# Substitutions in a minibinder against an Enterococcus DUF3958 family protein

The target is a DUF3958 family protein from Enterococcus.

Target sequence: MTENIADKELELNGQLRLINEQREENYTSLRKLDESERFIQDVYAMEQHFLTDLSEVFHTSDSAQFLHDSEQEHRECKHRSFTQLEEQFEALQQEKLTLVEKENDLLDERSTMLQRKDAADEY

Starting binder sequence: SVEELFRRLREYRRELRRERGEADDDAEDELDAFDSLFDALEDLIKKLASNDDFDIDDDPGIRVIAVLERMMSVIIRLIRFLIRRARRRR

Folding the sequences together gives this model.
């Protein structure tokens, strides 16, 4: 029985270490995703400005239909990109919440087991 | 790849600059505006290439590269259009 408690304590401490590493990776991923989103917003803003400038120069030429099609493609790809980024952000936020819950559960389990160990050692 | 897109962009920009002296006054304005847009796009590409936080193989990097490839495709299609138009006017 004491041997089982010692094995369980080692297992819990290992699981808590793994959770801490996963929380750090999650935090880093959230930060990188936020930085990537800002950068991608800037890229799409430059693409829009680029297409607008071309349309002003070429509004009365044979290229007008080609530029109209390019603006449509820009809007569609932008929508897909931000939809995918939003999905990734939501997934990472849910992972964050799950890791916090798992950590709390493991901390509670360890606290309970340590209370049992202290009671056993008094004898 | 990003390197291949840079090579193609530089190649087409050189072709556009070579054709510039054959354009009429209206086409010259279009080429001047296009040269300014090339300079702005090249600055963006330099910023993308210098960003150490991006990994082309991870998902955020793939998304940014897809956007860059689309912008380069628009430029390449316009360069081909302008070159064909200049050749028809000869």
């Amino acid at each position: 029985m004491t041997e089982n408690i010692a094995d369980k304590e080692l297992e819990l401490n290992g699981q808590l270490r793994l959770i801490n590493e996963q929380r750090e990776e999650n935090y880093t991923s959230l930060r990188k995703l936020d930085e990537s989103e800002r950068f991608i917003q800037d890229v799409y803003a430059m693409e829009q400005h680029f297409l607008t400038d071309l349309s002003e120069v070429f509004h009365t030429s044979d290229s007008a239909q080609f530029l109209h099609d390019s603006e449509q493609e820009h809007r569609e790809c932008k929508h897909r990109s931000f939809t995918q980024l939003e999905e990734q952000f939501e997934a990472l936020q849910q992972e964050k919440l799950t890791l916090v819950e798992k950590e709390n559960d493991l901390l509670d389990e360890r606290s309970t087991m340590l209370q049992r160990k202290d009671a056993a050692d008094e004898y | 790849s990003v390197e291949e897109l840079f090579r193609r962009l530089r190649e087409y920009r050189r072709e556009l600059r070579r054709e510039r002296g054959e354009a009429d006054d209206d086409a010259e304005d279009e080429l001047d505006a296009f040269d300014s847009l090339f300079d702005a796009l090249e600055d963006l590409i330099k910023k993308l290439a210098s960003n150490d936080d991006f990994d082309i193989d991870d998902d955020p990097g793939i998304r940014v590269i897809a956007v860059l490839e689309r912008m380069m495709s628009v430029i390449i299609r316009l360069i081909r259009f302008l070159i064909r138009r200049a050749r028809r006017r000869r």

All structures and binding effects described here come from computation, not from measurement.

## 1. L37→Y

The L37→Y substitution in binder helix 2 leaves predicted affinity about unchanged. The starting design cannot be placed reliably on the target, so leucine has no contacts to compare. The tyrosine lies against target M46 and F50, but brings no clear benefit, and the starting design remains the baseline.

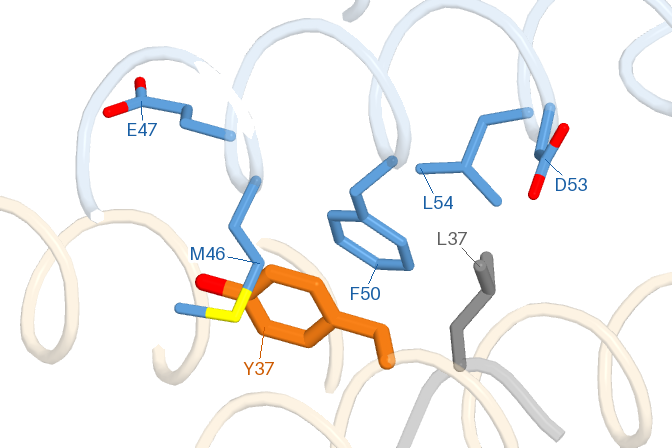
Binder L37→Y near target M46, F50 and D53, with the old side chain gray, the new one orange and target residues blue. Only one of the repeated predictions is pictured each time, with dashes for its possible hydrogen bonds; some don't hold up in repeat predictions, and the text doesn't count them.

## 2. V64→A

The complex with the binder bearing V64→A is predicted to be tighter than with the baseline. Where the baseline has no dependable placement, A64 in binder helix 3 rests against target F39 and V43. A smaller side chain may let the helix approach this hydrophobic patch more closely. This variant becomes the baseline.

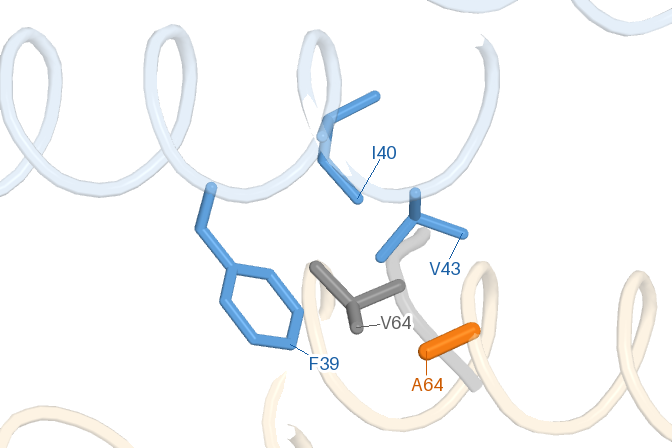
Binder V64→A with target F39, I40 and V43.

## 3. R63→V

Predicted binding improves with R63→V in binder helix 3. The arginine contacts target I40 and S81 and forms hydrogen bonds to S81 and Q84, whereas valine sits against target I40 and Y44. Elsewhere, binder F81 loses contact with target S63. Compact nonpolar packing appears to be worth more here than the hydrogen bonds, and V63 is retained.

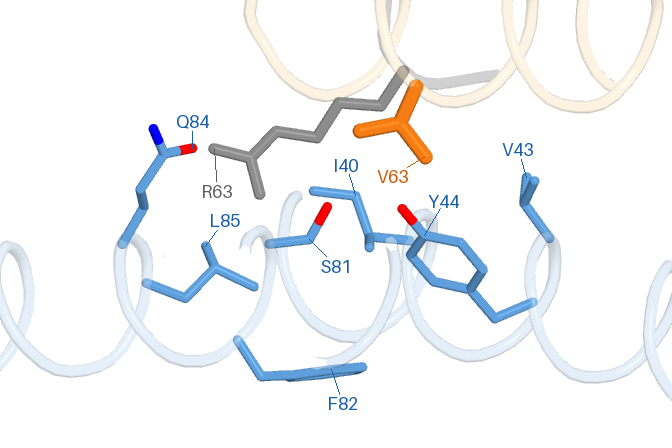
Binder R63→V with target I40, Y44, S81 and Q84.

## 4. D29→E

Computationally, the binder carrying D29→E binds comparably to the baseline. Neither acidic side chain at this helix 2 position engages the target consistently, which probably explains why the extra methylene group matters little. Binder F81 regains its contact with target S63, but the baseline is unchanged.

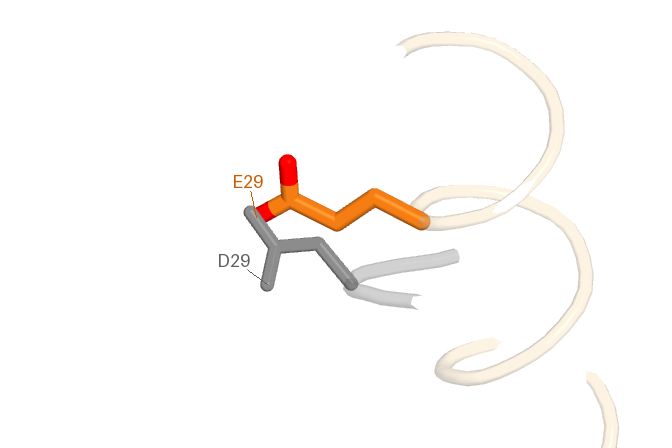
Binder D29→E, with no target residue near enough to draw.

## 5. A33→L and I75→W

The predicted affinity of the variant with A33→L and I75→W comes out far behind the baseline. Beforehand, A33 in binder helix 2 meets target V57, and I75 in helix 3 meets target F50. Afterwards, the binder has no reliable placement. Added bulk may crowd the interface, although either substitution could be responsible. Both are discarded.

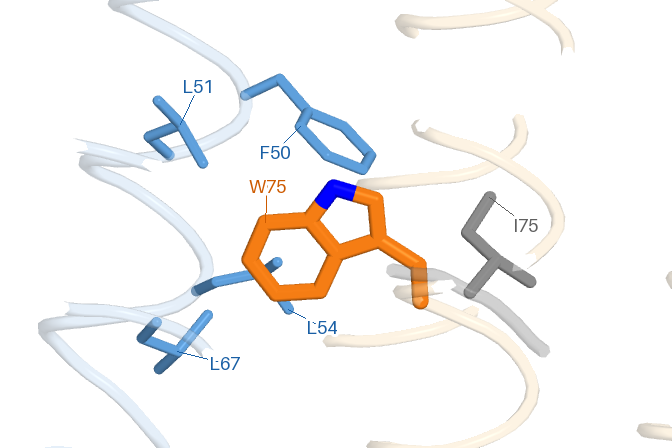
Binder I75→W, superimposed on the baseline pose, with target F50, L51, L54 and L67.

## 6. A33→Y and V67→I

Together, A33→Y and V67→I severely hurt modelled binding. Binder position 33 trades its packing on target V57 for glancing contacts with F50, D53 and L54, while position 67 keeps target V43 and Y44 but loses E47. The binder shifts: its M71 reaches target E47, its L37 leaves target L54, and its K47 leaves target F39 and D42.

Both variants that enlarge A33 fare badly, suggesting limited room there, though neither isolates that change. The baseline stands.

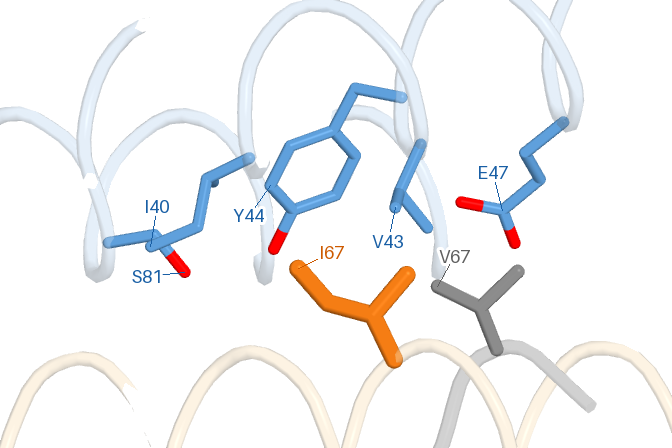
Binder V67→I with target V43, Y44 and E47.

## 7. D59→F and I62→Q

The D59→F and I62→Q substitutions in binder helix 3 boost predicted affinity. The aspartate only grazes target Q88, whereas phenylalanine settles among target I40, S81, Q84 and L85. Binder position 62 has no persistent target contact in either form. Burial of the aromatic ring is a plausible explanation, but its effect is not separated from that of Q62. Both are carried forward.

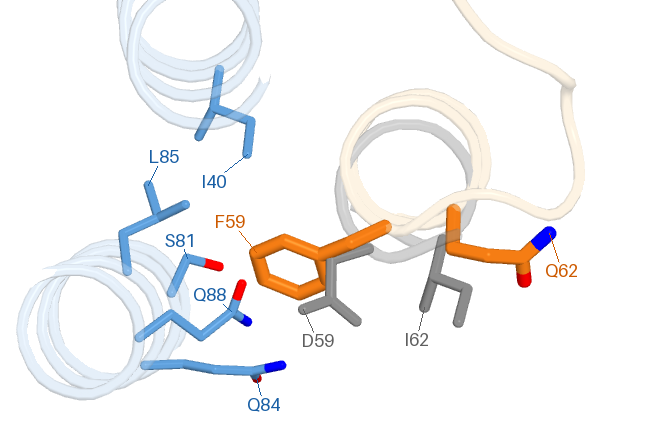
Binder D59→F and I62→Q with target I40, S81, Q84, L85 and Q88.

## 8. D29→E

With D29→E introduced into the updated baseline, the modelled complex is likely no tighter or looser. The aspartate now brushes target V57, while glutamate makes no lasting contact. The position seems peripheral to the interface, and D29 stays.

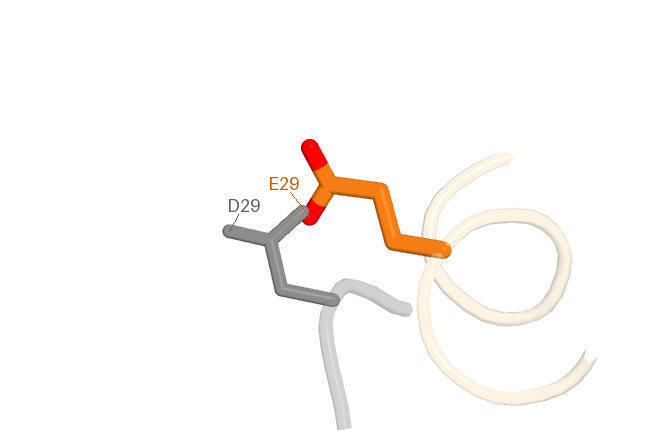
Binder D29→E, with no target residue within drawing distance.

## 9. F34→L

The predicted binding verdict for F34→L in binder helix 2 is an improvement. Phenylalanine has no stable target contact, but leucine fits against target L54 and F58, perhaps because its shape better suits this nonpolar patch. Binder M71 gains target E47 and L51, and binder V74 gains target F66. The improvement comes despite binder K47 losing target F39 and a salt bridge to target D42. L34 joins the baseline.

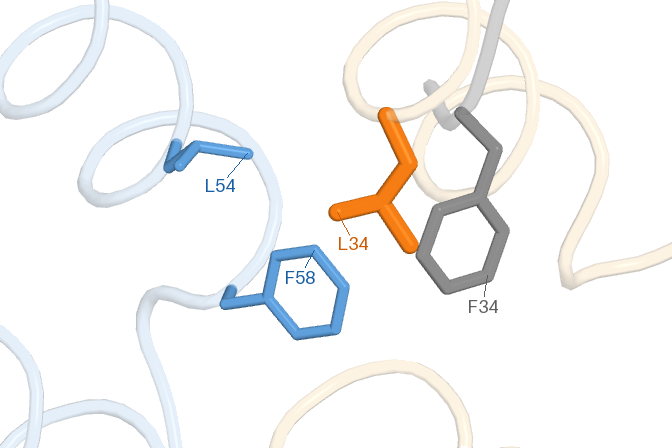
Binder F34→L with target L54 and F58.

## 10. V67→F

In the computation, the binder carrying V67→F binds about as well as the baseline. Valine in helix 3 touches target V43, Y44 and E47, and the ring exchanges Y44 for M46 and F50. Binder L48 replaces binder F54 against target F39, while binder L44 loses target V43. These gains and losses may cancel, and V67 is kept.

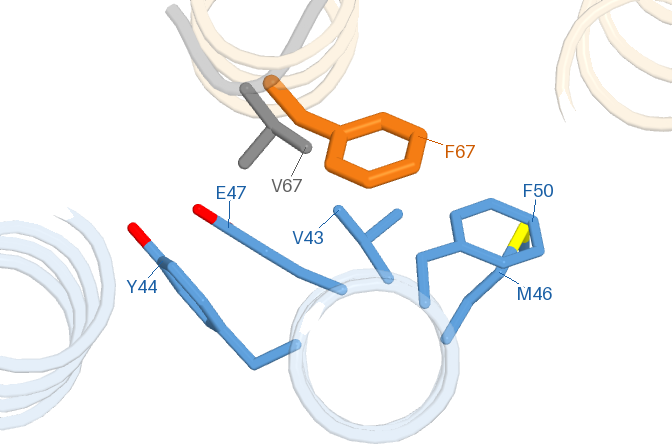
Binder V67→F with target V43, Y44, M46, E47 and F50.

## 11. S36→R, D53→N and F59→E

Set against the baseline, the variant with S36→R, D53→N and F59→E comes out behind in predicted affinity. Before and after, binder position 36 only skims target F50, and loop position 53 has no sustained target contact. Binder E59 keeps target I40 and hydrogen-bonds to Q88, but loses the ring's packing on S81, Q84 and L85. Binder F81 gains target D62, and binder M71 loses target L51.

Replacing the aromatic ring with a charge is the likeliest cause, consistent with variant 7, though it is not tested alone. None of the three is retained.

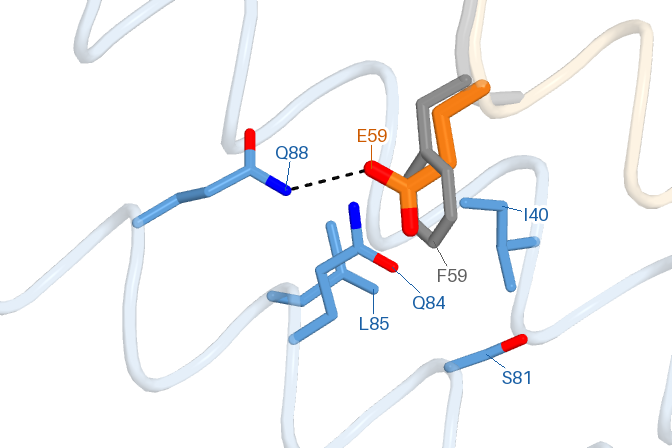
Binder F59→E with target I40, S81, Q84, L85 and Q88.

## 12. F54→Y, V67→S and V74→I

Combining F54→Y, V67→S and V74→I neither helps nor hurts predicted binding. Binder loop residue Y54 preserves packing on target E35, S36 and F39 and adds hydrogen bonds to the backbone of E35 and S36. Binder S67 swaps valine's packing for a hydrogen bond to target E47, and binder I74 adds target F50 and S70 to the existing F66 contact.

Elsewhere, binder A33 regains target V57, and binder K47 recovers target F39 and the D42 salt bridge. Binder L44 and M71 lose target V43 and L51, respectively. Opposing effects may be hidden in the combination, which is not adopted.

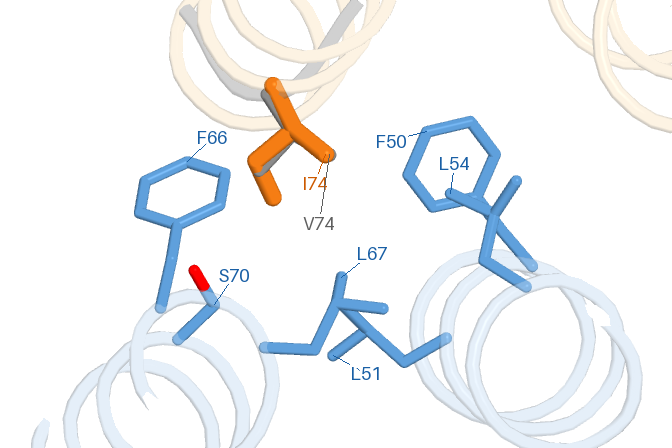
Binder V74→I with target F50, F66 and S70.

## 13. E30→Y

The E30→Y substitution in binder helix 2 greatly compromises predicted affinity. Both side chains lie against target V57 and F58. Binder A33 gains target V57, and binder M71 loses target L51, but these small differences do not explain so large a drop. The baseline keeps E30.

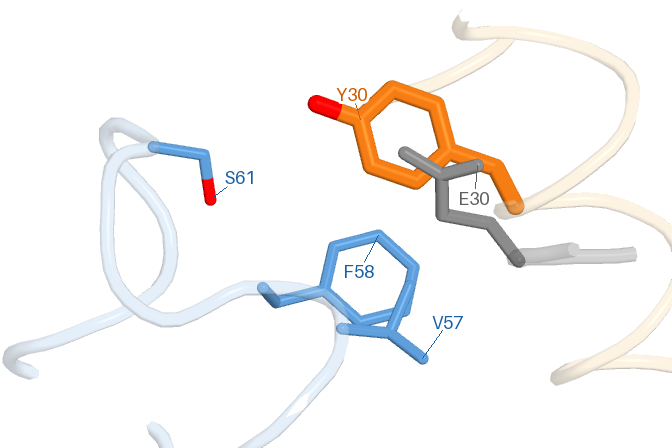
Binder E30→Y with target V57, F58 and S61.

## 14. L37→Y, P60→A and F81→M

The complex with the binder bearing L37→Y, P60→A and F81→M is expected to be tighter than with the baseline. Binder Y37 keeps target F50 and adds packing and a hydrogen bond to target D53. Binder A60 retains target F39 and I40 but not S36, while binder M81 keeps target S63 and exchanges F58 for D62 and F66. Binder I56 gains target F39, binder D57 hydrogen-bonds to target S36, and binder M71 trades target L51 for M46.

Removing proline may let the start of helix 3 and the preceding loop settle differently. L37→Y alone is neutral in variant 1, but in a different background, so the credit cannot be assigned. All three enter the baseline.

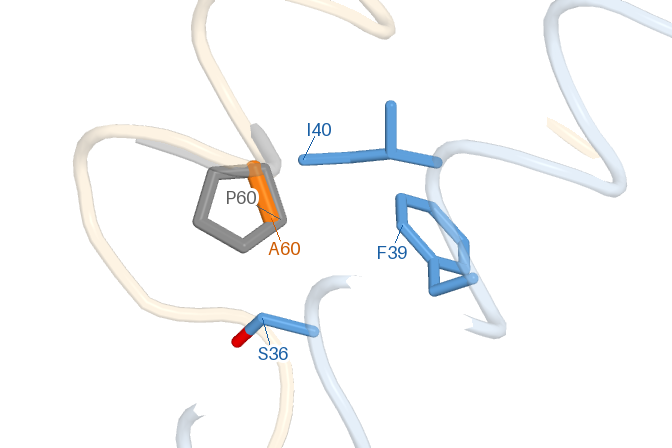
Binder P60→A with target S36, F39 and I40.

## 15. L82→V

Predicted binding holds steady with L82→V in binder helix 3. Leucine rests on target F58, which the shorter valine scarcely reaches. Binder A33 gains target V57, while binder I56 loses target F39 and binder D57 loses its hydrogen bond to target S36. Full contact from position 82 appears dispensable, but the baseline retains leucine.

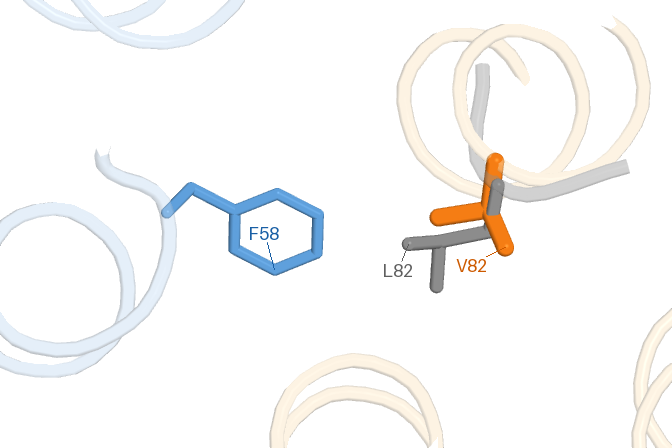
Binder L82→V with target F58.

## 16. V67→T

Computationally, the binder carrying V67→T binds on a par with the baseline. Threonine maintains contact with target V43 and E47 but loses Y44. Together with the phenylalanine and serine variants, this suggests that the position tolerates changes in size and polarity. The substitution is not carried forward.

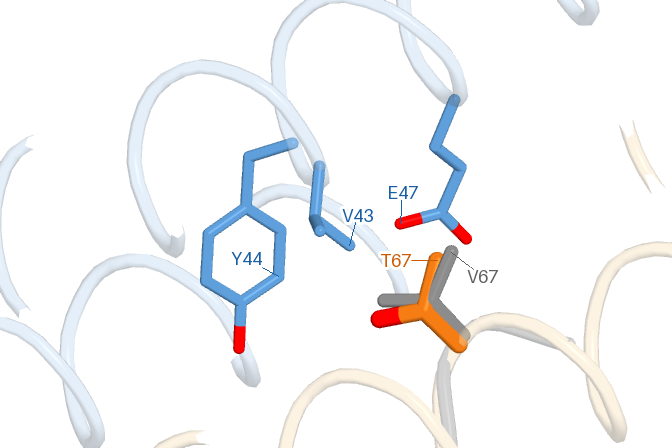
Binder V67→T with target V43, Y44 and E47.

## Resulting design and target preferences

The best design is variant 14, which is predicted to bind far better than the start and is modelled with a confident interface. It carries F34→L, L37→Y, D59→F, P60→A, I62→Q, R63→V, V64→A and F81→M.

Final binder sequence: SVEELFRRLREYRRELRRERGEADDDAEDELDALDSYFDALEDLIKKLASNDDFDIDDFAGQVAIAVLERMMSVIIRLIRMLIRRARRRR

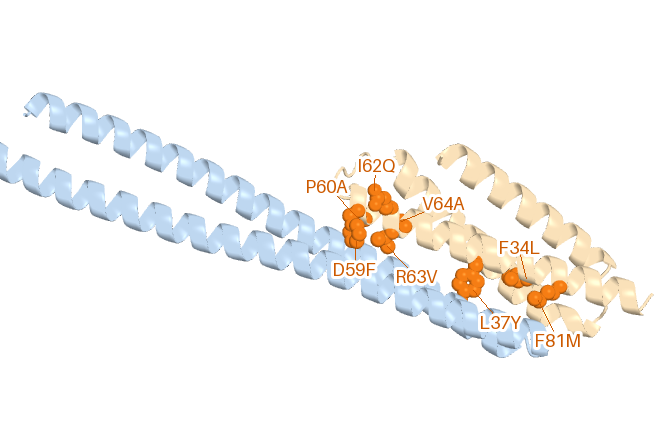
The whole final complex, with the target pale blue, the binder pale orange and side chains that differ from the start as orange spheres.

The predictions favor a largely nonpolar face across binder helices 2 and 3, with side chains sized to fit. The clearest evidence comes from single substitutions: alanine at 64 against target F39, valine at 63 against target I40 and Y44, and leucine at 34 against target L54 and F58. Combined substitutions also support phenylalanine at 59 beside target I40 and L85, alanine at 60, methionine at 81, and a tyrosine at 37 that hydrogen-bonds to target D53.

Binder M71, V74, I75 and L78 extend the nonpolar face over target F50, F58 and F66, and binder R70 forms a salt bridge with target E47, although none is tested individually. Binder positions 29, 67 and 82 appear more permissive.

The predictions disfavor tyrosine in place of binder E30 and a return to arginine at 63, valine at 64 or phenylalanine at 34. With less certainty, because the substitutions come in combination, they also argue against an acidic residue at 59, bulky residues at 33 and tryptophan at 75.